# A nanobody against a bacterial pleckstrin homology domain protein

The surface this nanobody covers combines a stretch of β-strand, rich in charged side chains, with neighbouring helices that mix leucines and polar residues. It belongs to a bacterial pleckstrin homology domain-containing protein from Bacillaceae. All structures and binding outcomes described here come from computation rather than measurement.

Target: MKTILFEENQLVITLSGFELVLGLKHKIEVPYREIKDVSIEDVHQFLWKIYGTHVGASKYGYFKKDGVNYFMATSTHNGNLVLTLNNHKYDKIILEVDHVEDVLQQIQNKLRTHI

Starting nanobody: EVQLVESGGGLVQPGGSLRLSCAASGFYIIYSYMSWVRQAPGKGLEWIGRIMIDGSTNYNPSLKSLVTISRDNSKNTLYLQMNSLRAEDTATYYCARLNVRNVDDPFDAAIWGQGTTVTVSS

Folding the sequences together gives this model.
Amino acid sequence: MKTILFEENQLVITLSGFELVLGLKHKIEVPYREIKDVSIEDVHQFLWKIYGTHVGASKYGYFKKDGVNYFMATSTHNGNLVLTLNNHKYDKIILEVDHVEDVLQQIQNKLRTHI
Amino acid sequence: EVQLVESGGGLVQPGGSLRLSCAASGFYIIYSYMSWVRQAPGKGLEWIGRIMIDGSTNYNPSLKSLVTISRDNSKNTLYLQMNSLRAEDTATYYCARLNVRNVDDPFDAAIWGQGTTVTVSS
């Protein structure tokens, strides 16, 4: 289960499904200023798993391709939230989230009002 | 994998009309701030207009009466309708996905197409 919390200066991504593998909650903090771009994309490209789980279309963890570092938490290829980041340990964060259109709009609103 | 491809350019007579298309792949136009820009031979870039996520449009005041931007979500395609074309409308036309941080700077786009050429000539 993925939860996105909108704080004043950052978004916080909490991944409770990941804790079954590691025994801990996994939490990713993303300052709005580090978000270069946000979109909904169909992500079909092959990524090299560095750490985590890759079963069928499901990807969970740290992946890499062509020098680009990805955090993945997806179970399908279609309709995923894609964050493109600057100065973050991940270059891209790709998430399957409920109500992805609403989440996208909230992030876009934060980016337009927080420089 | 994310791509914009313009089409529909060509030769058109003065006073004519033309509709350009911009097909998007890898992302969804309906959730994006999209823009049209043109460059006449030997000239700088000129902003034509943009379409916002809510469907509202803004145009370069000098072109406002001549152009209309629309989109078709089922085809994931952006359109530029141009009417009453003149020789000075001869240019390469580009579509772009704008940076959400700076939708007011049409030249700082997140993604650019490769362009389609329109020639207005007798």

Residues are numbered sequentially along each chain, not by an antibody scheme, and mutations are always in the binder. At the start, the binder's CDR1 loop lays Tyr28 and Tyr31 against target Ile40, while CDR3 reaches the target through Arg97, Val100 and Arg101. Each trial modifies the working design, meaning the best so far, and is judged against it.

## Trial 1: Phe27Trp, Arg97Val and Arg101Leu

In predicted binding, the Phe27Trp, Arg97Val and Arg101Leu variant is severely impaired. Beforehand, Phe27 only grazes the target, Arg97 forms a salt bridge with target Asp37, and Arg101 hydrogen-bonds to the backbone of target Tyr32 and Ile35. The variant cannot be placed reliably. Valine and leucine side chains can supply neither polar interaction, a plausible cause, though the mutations are not tested separately.

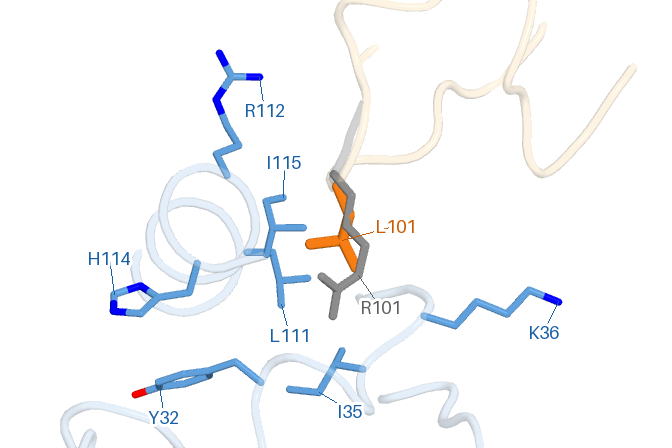
Arg101Leu, overlaid on the earlier pose near target Tyr32 and Ile35, with the old side chain gray, the new one orange and target residues blue. Each close-up shows one of several predicted models, with close polar atoms joined by dashes; the discussion ignores those that don't recur across predictions.

## Trial 2: Tyr28Arg and Ile53Tyr

With Tyr28Arg and Ile53Tyr, computed affinity for the target drops sharply. Tyr28 originally rests against target Ile40 and Asp42, hydrogen-bonding to the latter, while Ile53 in CDR2 brushes target Gln105 and Gln108. No dependable complex emerges. Losing the ring at position 28 or adding bulk at 53 could be responsible.

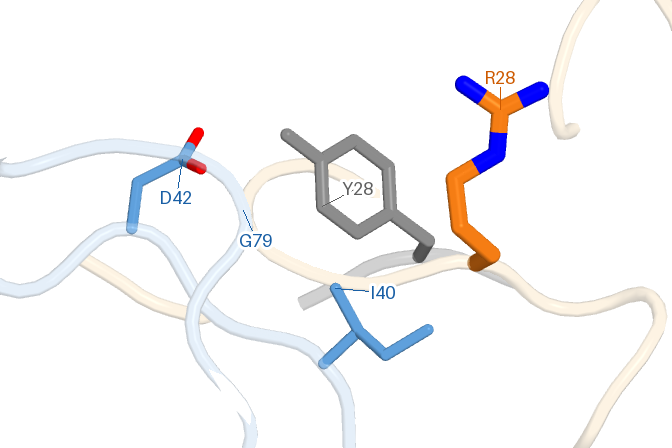
Tyr28Arg beside target Ile40, Asp42 and Gly79.

## Trial 3: Tyr31Ile and Ile53His

The Tyr31Ile and Ile53His pair is predicted to be strongly affinity-lowering. Tyr31 spans strand and helix, touching target Ile40, Glu101 and Leu104 and hydrogen-bonding to that glutamate. Isoleucine lacks both the reach and the hydroxyl, which may explain why the variant finds no convincing position, although His53 could contribute.

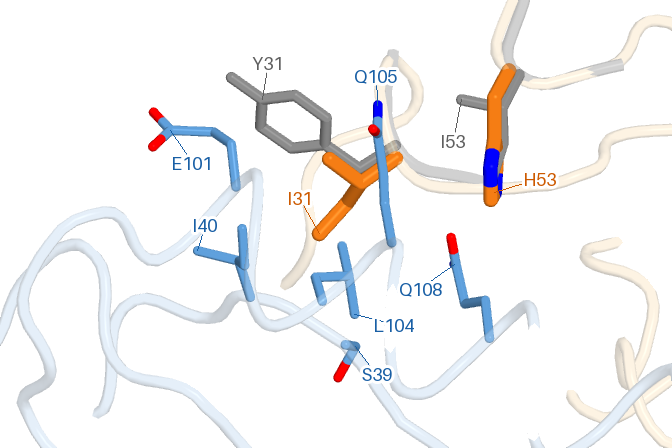
Tyr31Ile and Ile53His, overlaid on the earlier pose near target Ile40, Glu101, Leu104 and Gln108.

## Trial 4: Tyr33Arg

There is reason to expect that Tyr33Arg makes binding weaker. Binder Tyr33, in CDR1, lightly touches target Gln108 and Arg112, and with arginine there the binding mode becomes uncertain. Repulsion from the positively charged target Arg112 is a reasonable inference, as is the loss of a flat aromatic surface.

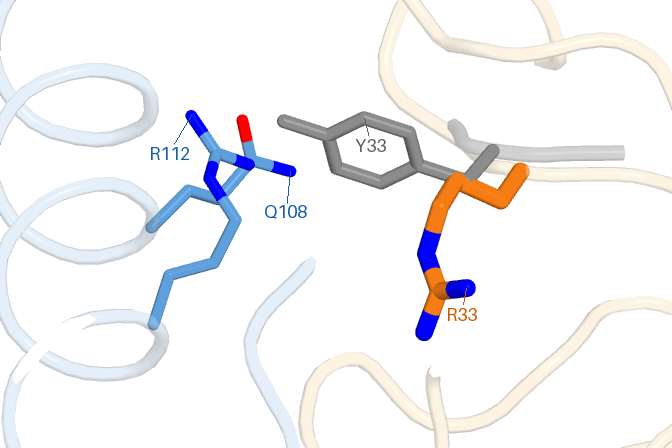
Tyr33Arg with target Gln108 and Arg112.

## Trial 5: Tyr33Gln and Arg101His

Carrying Tyr33Gln and Arg101His, the binder falls far short of the working design in modelled binding. Besides bonding to the target backbone, Arg101 lies against target Arg33 and Leu111. Histidine is shorter and mostly uncharged, so it probably substitutes poorly. The ring at binder position 33 also goes, and no trustworthy structure remains to separate the effects.

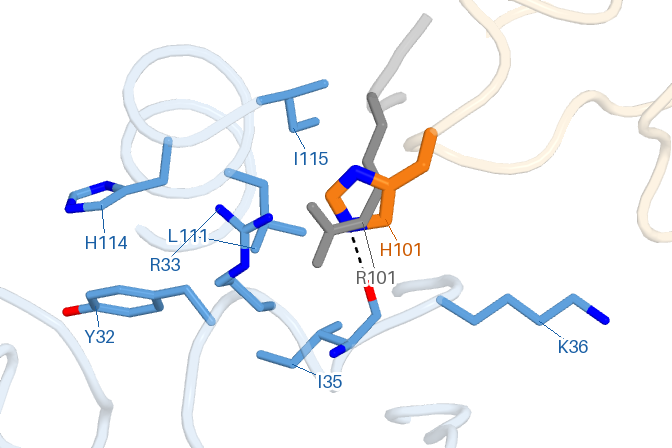
Arg101His among target Tyr32, Arg33, Ile35 and Leu111.

## Trial 6: Asn58Asp and Arg101Gln

The predicted consequence of Asn58Asp and Arg101Gln is weakened binding. Asn58, in CDR2, has no consistent target contact, so suspicion falls on position 101. Glutamine can donate hydrogen bonds but lacks arginine's length and charge. The variant's placement is unresolved, and the starting sequence remains the working design.

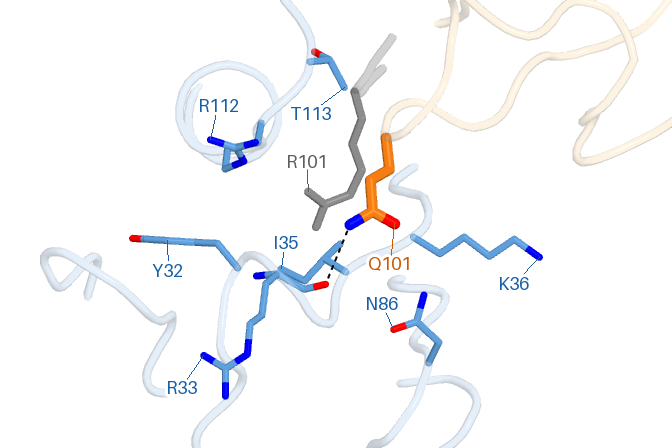
Arg101Gln near target Tyr32, Arg33, Ile35 and Lys36.

## Trial 7: Ile53Val

As far as binding goes, the Ile53Val variant is predicted to be improved, and it becomes the working design. Valine, one carbon smaller, still skims target Gln108 but leaves Gln105. Elsewhere, Val100 gains a backbone hydrogen bond to target Asp37, and Val103 settles against target Arg112. In exchange, Tyr28 loses contact with target Asp42, Tyr31 its hydrogen bond to target Glu101, and Arg101 its contact with target Leu111. The benefit seems indirect, perhaps a small reseating of the loops.

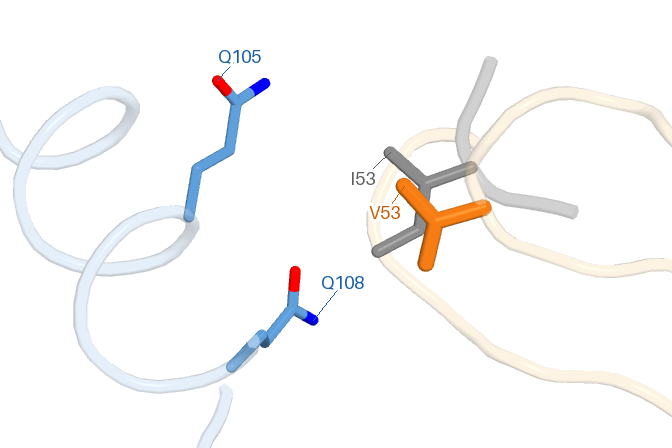
Ile53Val beside target Gln105 and Gln108.

## Trial 8: Tyr28Arg, Tyr31Asn and Arg101His

Predicted affinity decreases steeply with Tyr28Arg, Tyr31Asn and Arg101His. Both rings covering target Ile40 disappear, along with the arginine that now bonds to the backbone of target Tyr32, Ile35 and His114. The resulting complex is too uncertain to interpret, and no single mutation can be blamed.

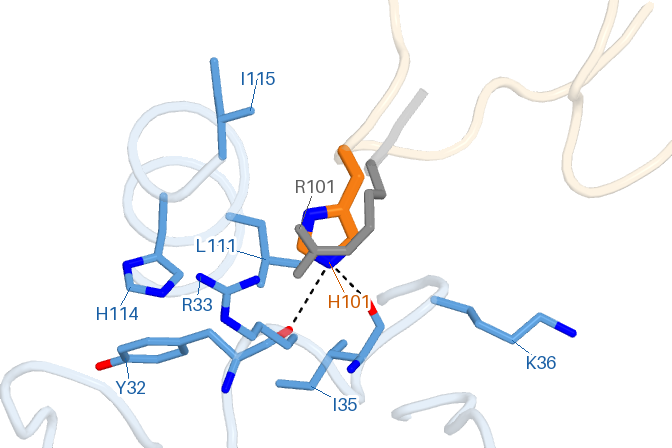
Arg101His with target Tyr32, Ile35, His114 and Ile115.

## Trial 9: Phe27Ser and Tyr31Trp

Together, Phe27Ser and Tyr31Trp are computed to be heavily affinity-lowering. Phe27 makes only glancing contact with target Ile40 and Glu41, but may support the shape of CDR1. Tryptophan may be too large for the place Tyr31 occupies by target Ile40 and Leu104. Without a credible bound structure, both ideas remain conjecture.

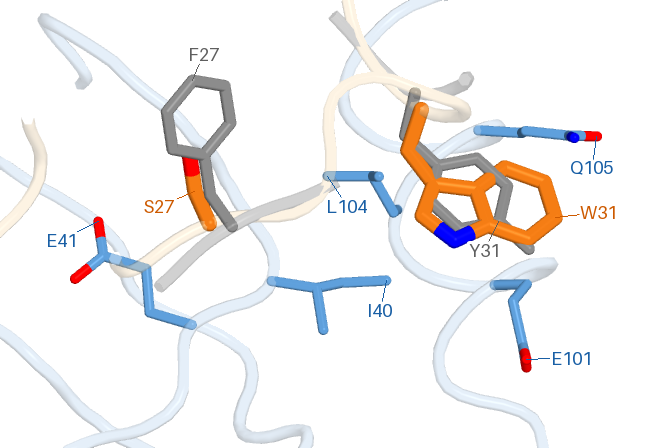
Tyr31Trp and Phe27Ser near target Ile40, Glu41, Glu101 and Leu104.

## Trial 10: Ser32Thr and Val103Pro

Ser32Thr with Val103Pro can be expected to make binding much weaker. Binder Ser32 has no stable partner on the target, whereas Val103 leans on target Arg112. Proline restricts the backbone and removes its amide hydrogen, so it could distort CDR3. The variant has no well-defined bound position, and an effect of Thr32 cannot be excluded.

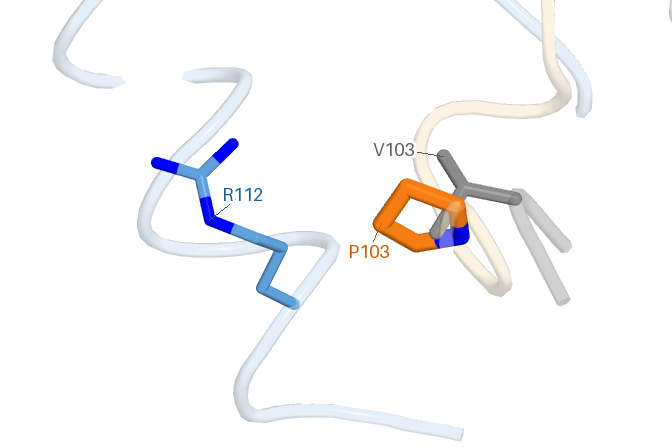
Val103Pro beside target Arg112.

## Trial 11: Asn99Ser

The binder carrying Asn99Ser underperforms the working design in predicted binding. Asn99, in CDR3, sits against target Lys36, while the shorter serine keeps no regular contact. The Val100 bond to target Asp37 and the Val103 contact with target Arg112 also vanish, suggesting that asparagine helps position the loop.

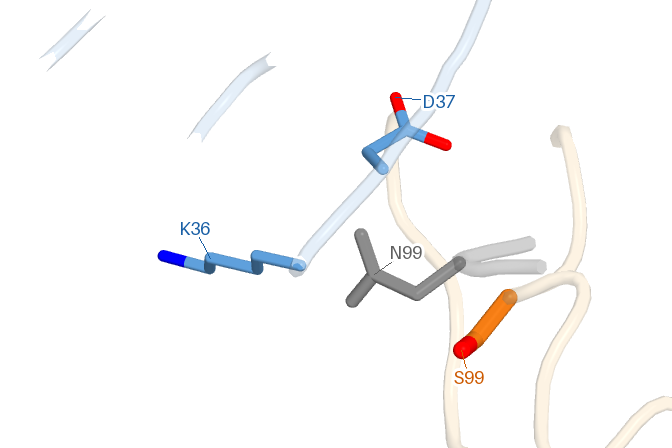
Asn99Ser with target Lys36 and Asp37.

## Trial 12: Tyr28Phe and Arg97Ser

The computed consequence of Tyr28Phe and Arg97Ser is greatly weakened binding. Phenylalanine retains a ring that could cover target Ile40, but serine cannot replace the salt bridges Arg97 now makes with target Asp37 and Glu41. The variant has no reliable placement. Lost charge pairing is the likelier cause, though it is not isolated.

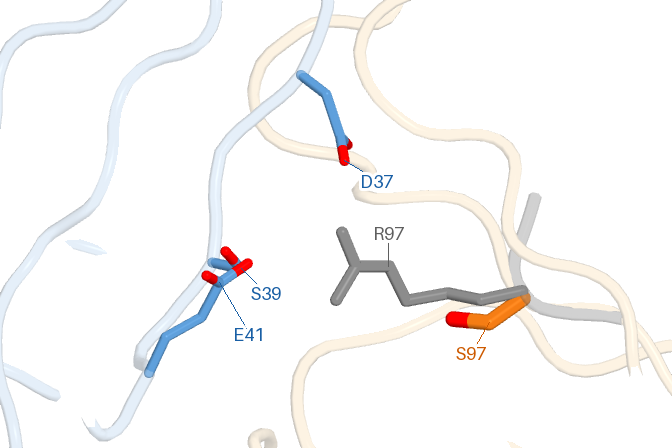
Arg97Ser, overlaid on the earlier pose near target Asp37, Ser39 and Glu41.

## Trial 13: Tyr33Trp

In modelled binding, the Tyr33Trp variant is essentially unchanged. The larger ring turns light contact with target Gln108 and Arg112 into close packing, while Tyr31 regains its bond to target Glu101 and Arg101 its contact with target Leu111. However, the links from Arg97 to target Glu41, Val100 to target Asp37 and Val103 to target Arg112 are lost. Gains and losses apparently cancel, and the working design stays as it is.

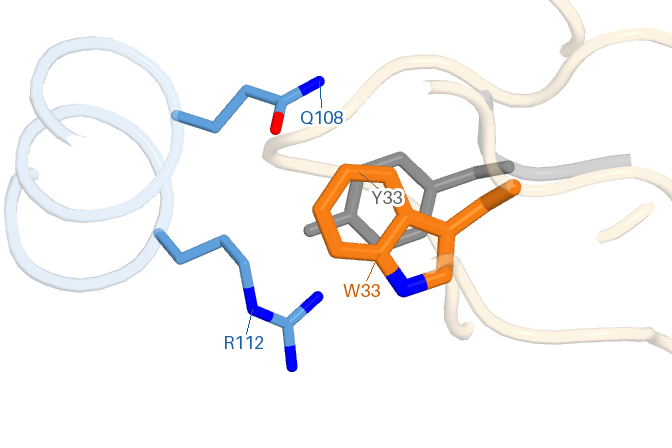
Tyr33Trp beside target Gln108 and Arg112.

## Trial 14: Arg101Phe

The Arg101Phe variant's predicted affinity falls dramatically. A phenyl ring offers packing surface but cannot donate hydrogen bonds to the backbone of target Tyr32, Ile35 or His114, and no clear binding mode survives. This single mutation isolates position 101 and suggests that bulk cannot replace arginine's charged tip.

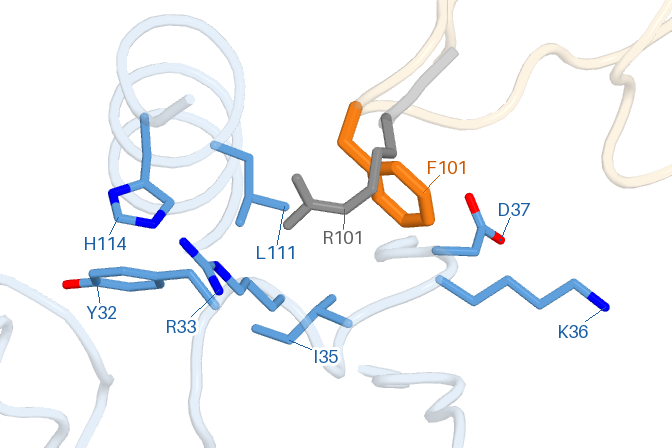
Arg101Phe among target Tyr32, Arg33, Ile35 and His114.

## Trial 15: Val53Gln and Arg101Tyr

The Val53Gln and Arg101Tyr variant is predicted to be severely affinity-lowering. Val53 only brushes target Gln108, whereas Arg101 grips the target backbone. Tyrosine's hydroxyl, on a rigid, neutral ring, probably cannot imitate that grip. The new contacts cannot be established, and Gln53 may share responsibility.

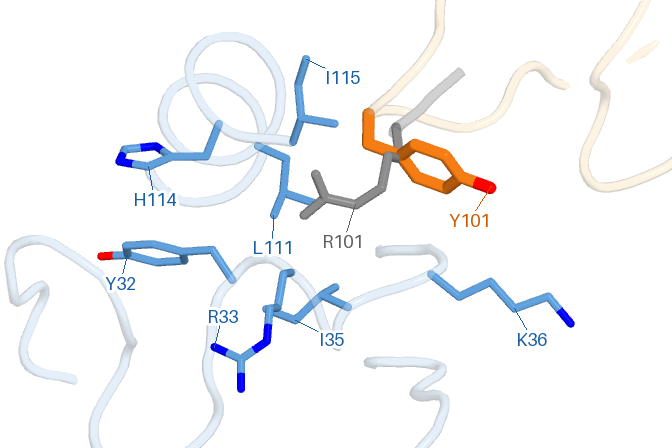
Arg101Tyr near target Tyr32, Ile35, His114 and Ile115.

## Trial 16: Gly26Lys, Tyr33Trp and Met52Glu

There are grounds to expect that Gly26Lys, Tyr33Trp and Met52Glu together make binding stronger, and all are carried forward. Lys26, in CDR1, keeps glycine's backbone-to-backbone hydrogen bond with target Asp42. Trp33 presses against target Gln108 and Arg112, while Glu52, in CDR2, gives up methionine's faint contact with that arginine.

Tyr28 and Arg101 recover contact with target Asp42 and Leu111, respectively, but Arg97 loses its bridge to target Glu41 and Val100 its bond to target Asp37. Since Tyr33Trp alone is neutral, the gain presumably requires at least one of its companions.

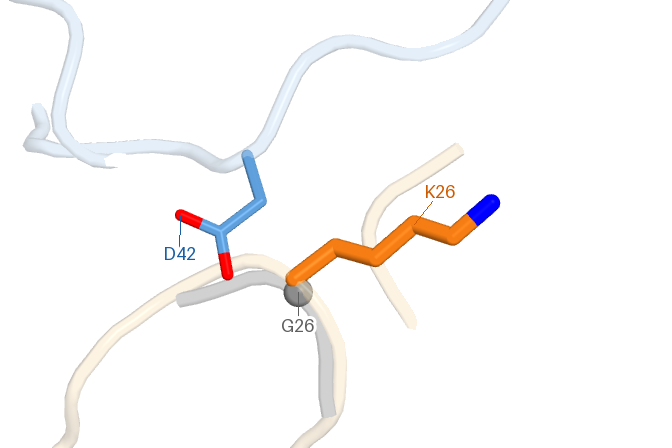
Gly26Lys beside target Asp42.

## Trial 17: Ile30Arg and Asn102Ser

With Ile30Arg and Asn102Ser, the binder far outperforms the working design in predicted binding, and both are kept. Position 30, in CDR1, has no persistent target contact before or after. In CDR3, Ser102 just reaches target Arg112, where asparagine has no regular contact.

Elsewhere, Lys26 meets target His44, Arg97 again bridges to target Glu41, and Asn99 rests on target Lys36, while Tyr28 leaves target Asp42 and Arg101 leaves target Leu111. The mutated residues' own contacts do not explain so large a gain, which may reflect loop shape or overall charge.

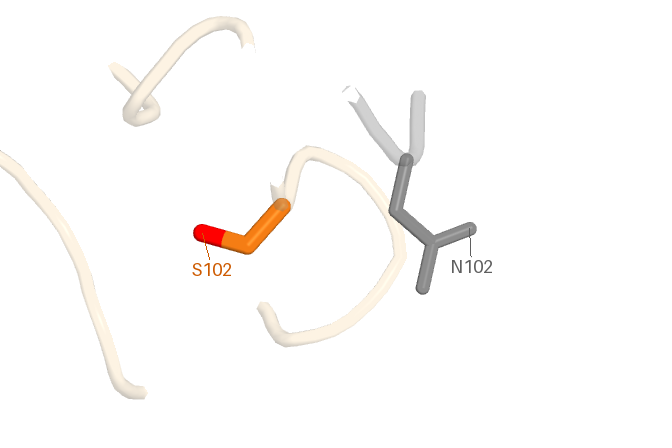
Asn102Ser, with no target residue close enough to be drawn.

## The final design

The best design comes from trial 17 and is predicted to bind far better than the start, with a confidently modelled interface. It carries Gly26Lys, Ile30Arg, Tyr33Trp, Met52Glu, Ile53Val and Asn102Ser.

Final nanobody: EVQLVESGGGLVQPGGSLRLSCAASKFYIRYSWMSWVRQAPGKGLEWIGRIEVDGSTNYNPSLKSLVTISRDNSKNTLYLQMNSLRAEDTATYYCARLNVRSVDDPFDAAIWGQGTTVTVSS

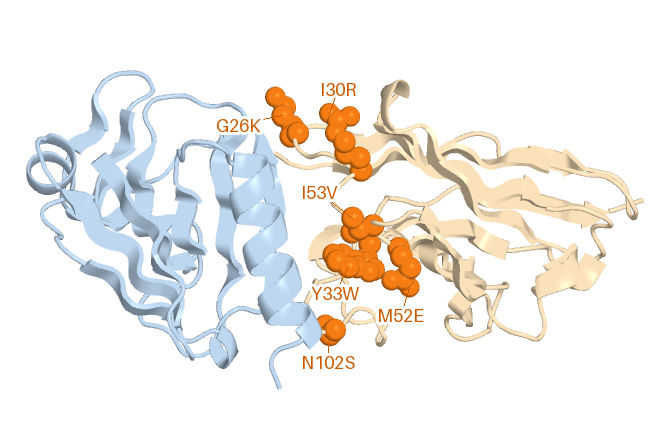
The whole final complex, with the target pale blue, the binder pale orange and side chains that differ from the start as orange spheres.

## What this target wants from a binder

The predictions favor arginines at binder positions 97 and 101. Arg97 pairs with target Asp37 and Glu41, while Arg101 bonds to the backbone of target Tyr32 and Ile35. Every variant replacing either fares worse, although only position 101 is tested alone. Nearby, the favored design keeps Asn99 against target Lys36 and valines at 100 and 103 against the helix bearing target Arg112.

In CDR1, the predictions favor tyrosines at 28 and 31 over target Ile40, on evidence from combined mutations, and either tyrosine or tryptophan at 33 facing target Gln108 and Arg112. The backbone at position 26 holds target Asp42, and at 53 the smaller valine is preferred to isoleucine.

The changes to avoid are removing those arginines or rings, placing arginine at 33, shortening 99 to serine and, less certainly, putting proline at 103. Predicted gains come from adjusting the edges of the interface while keeping its central side chains.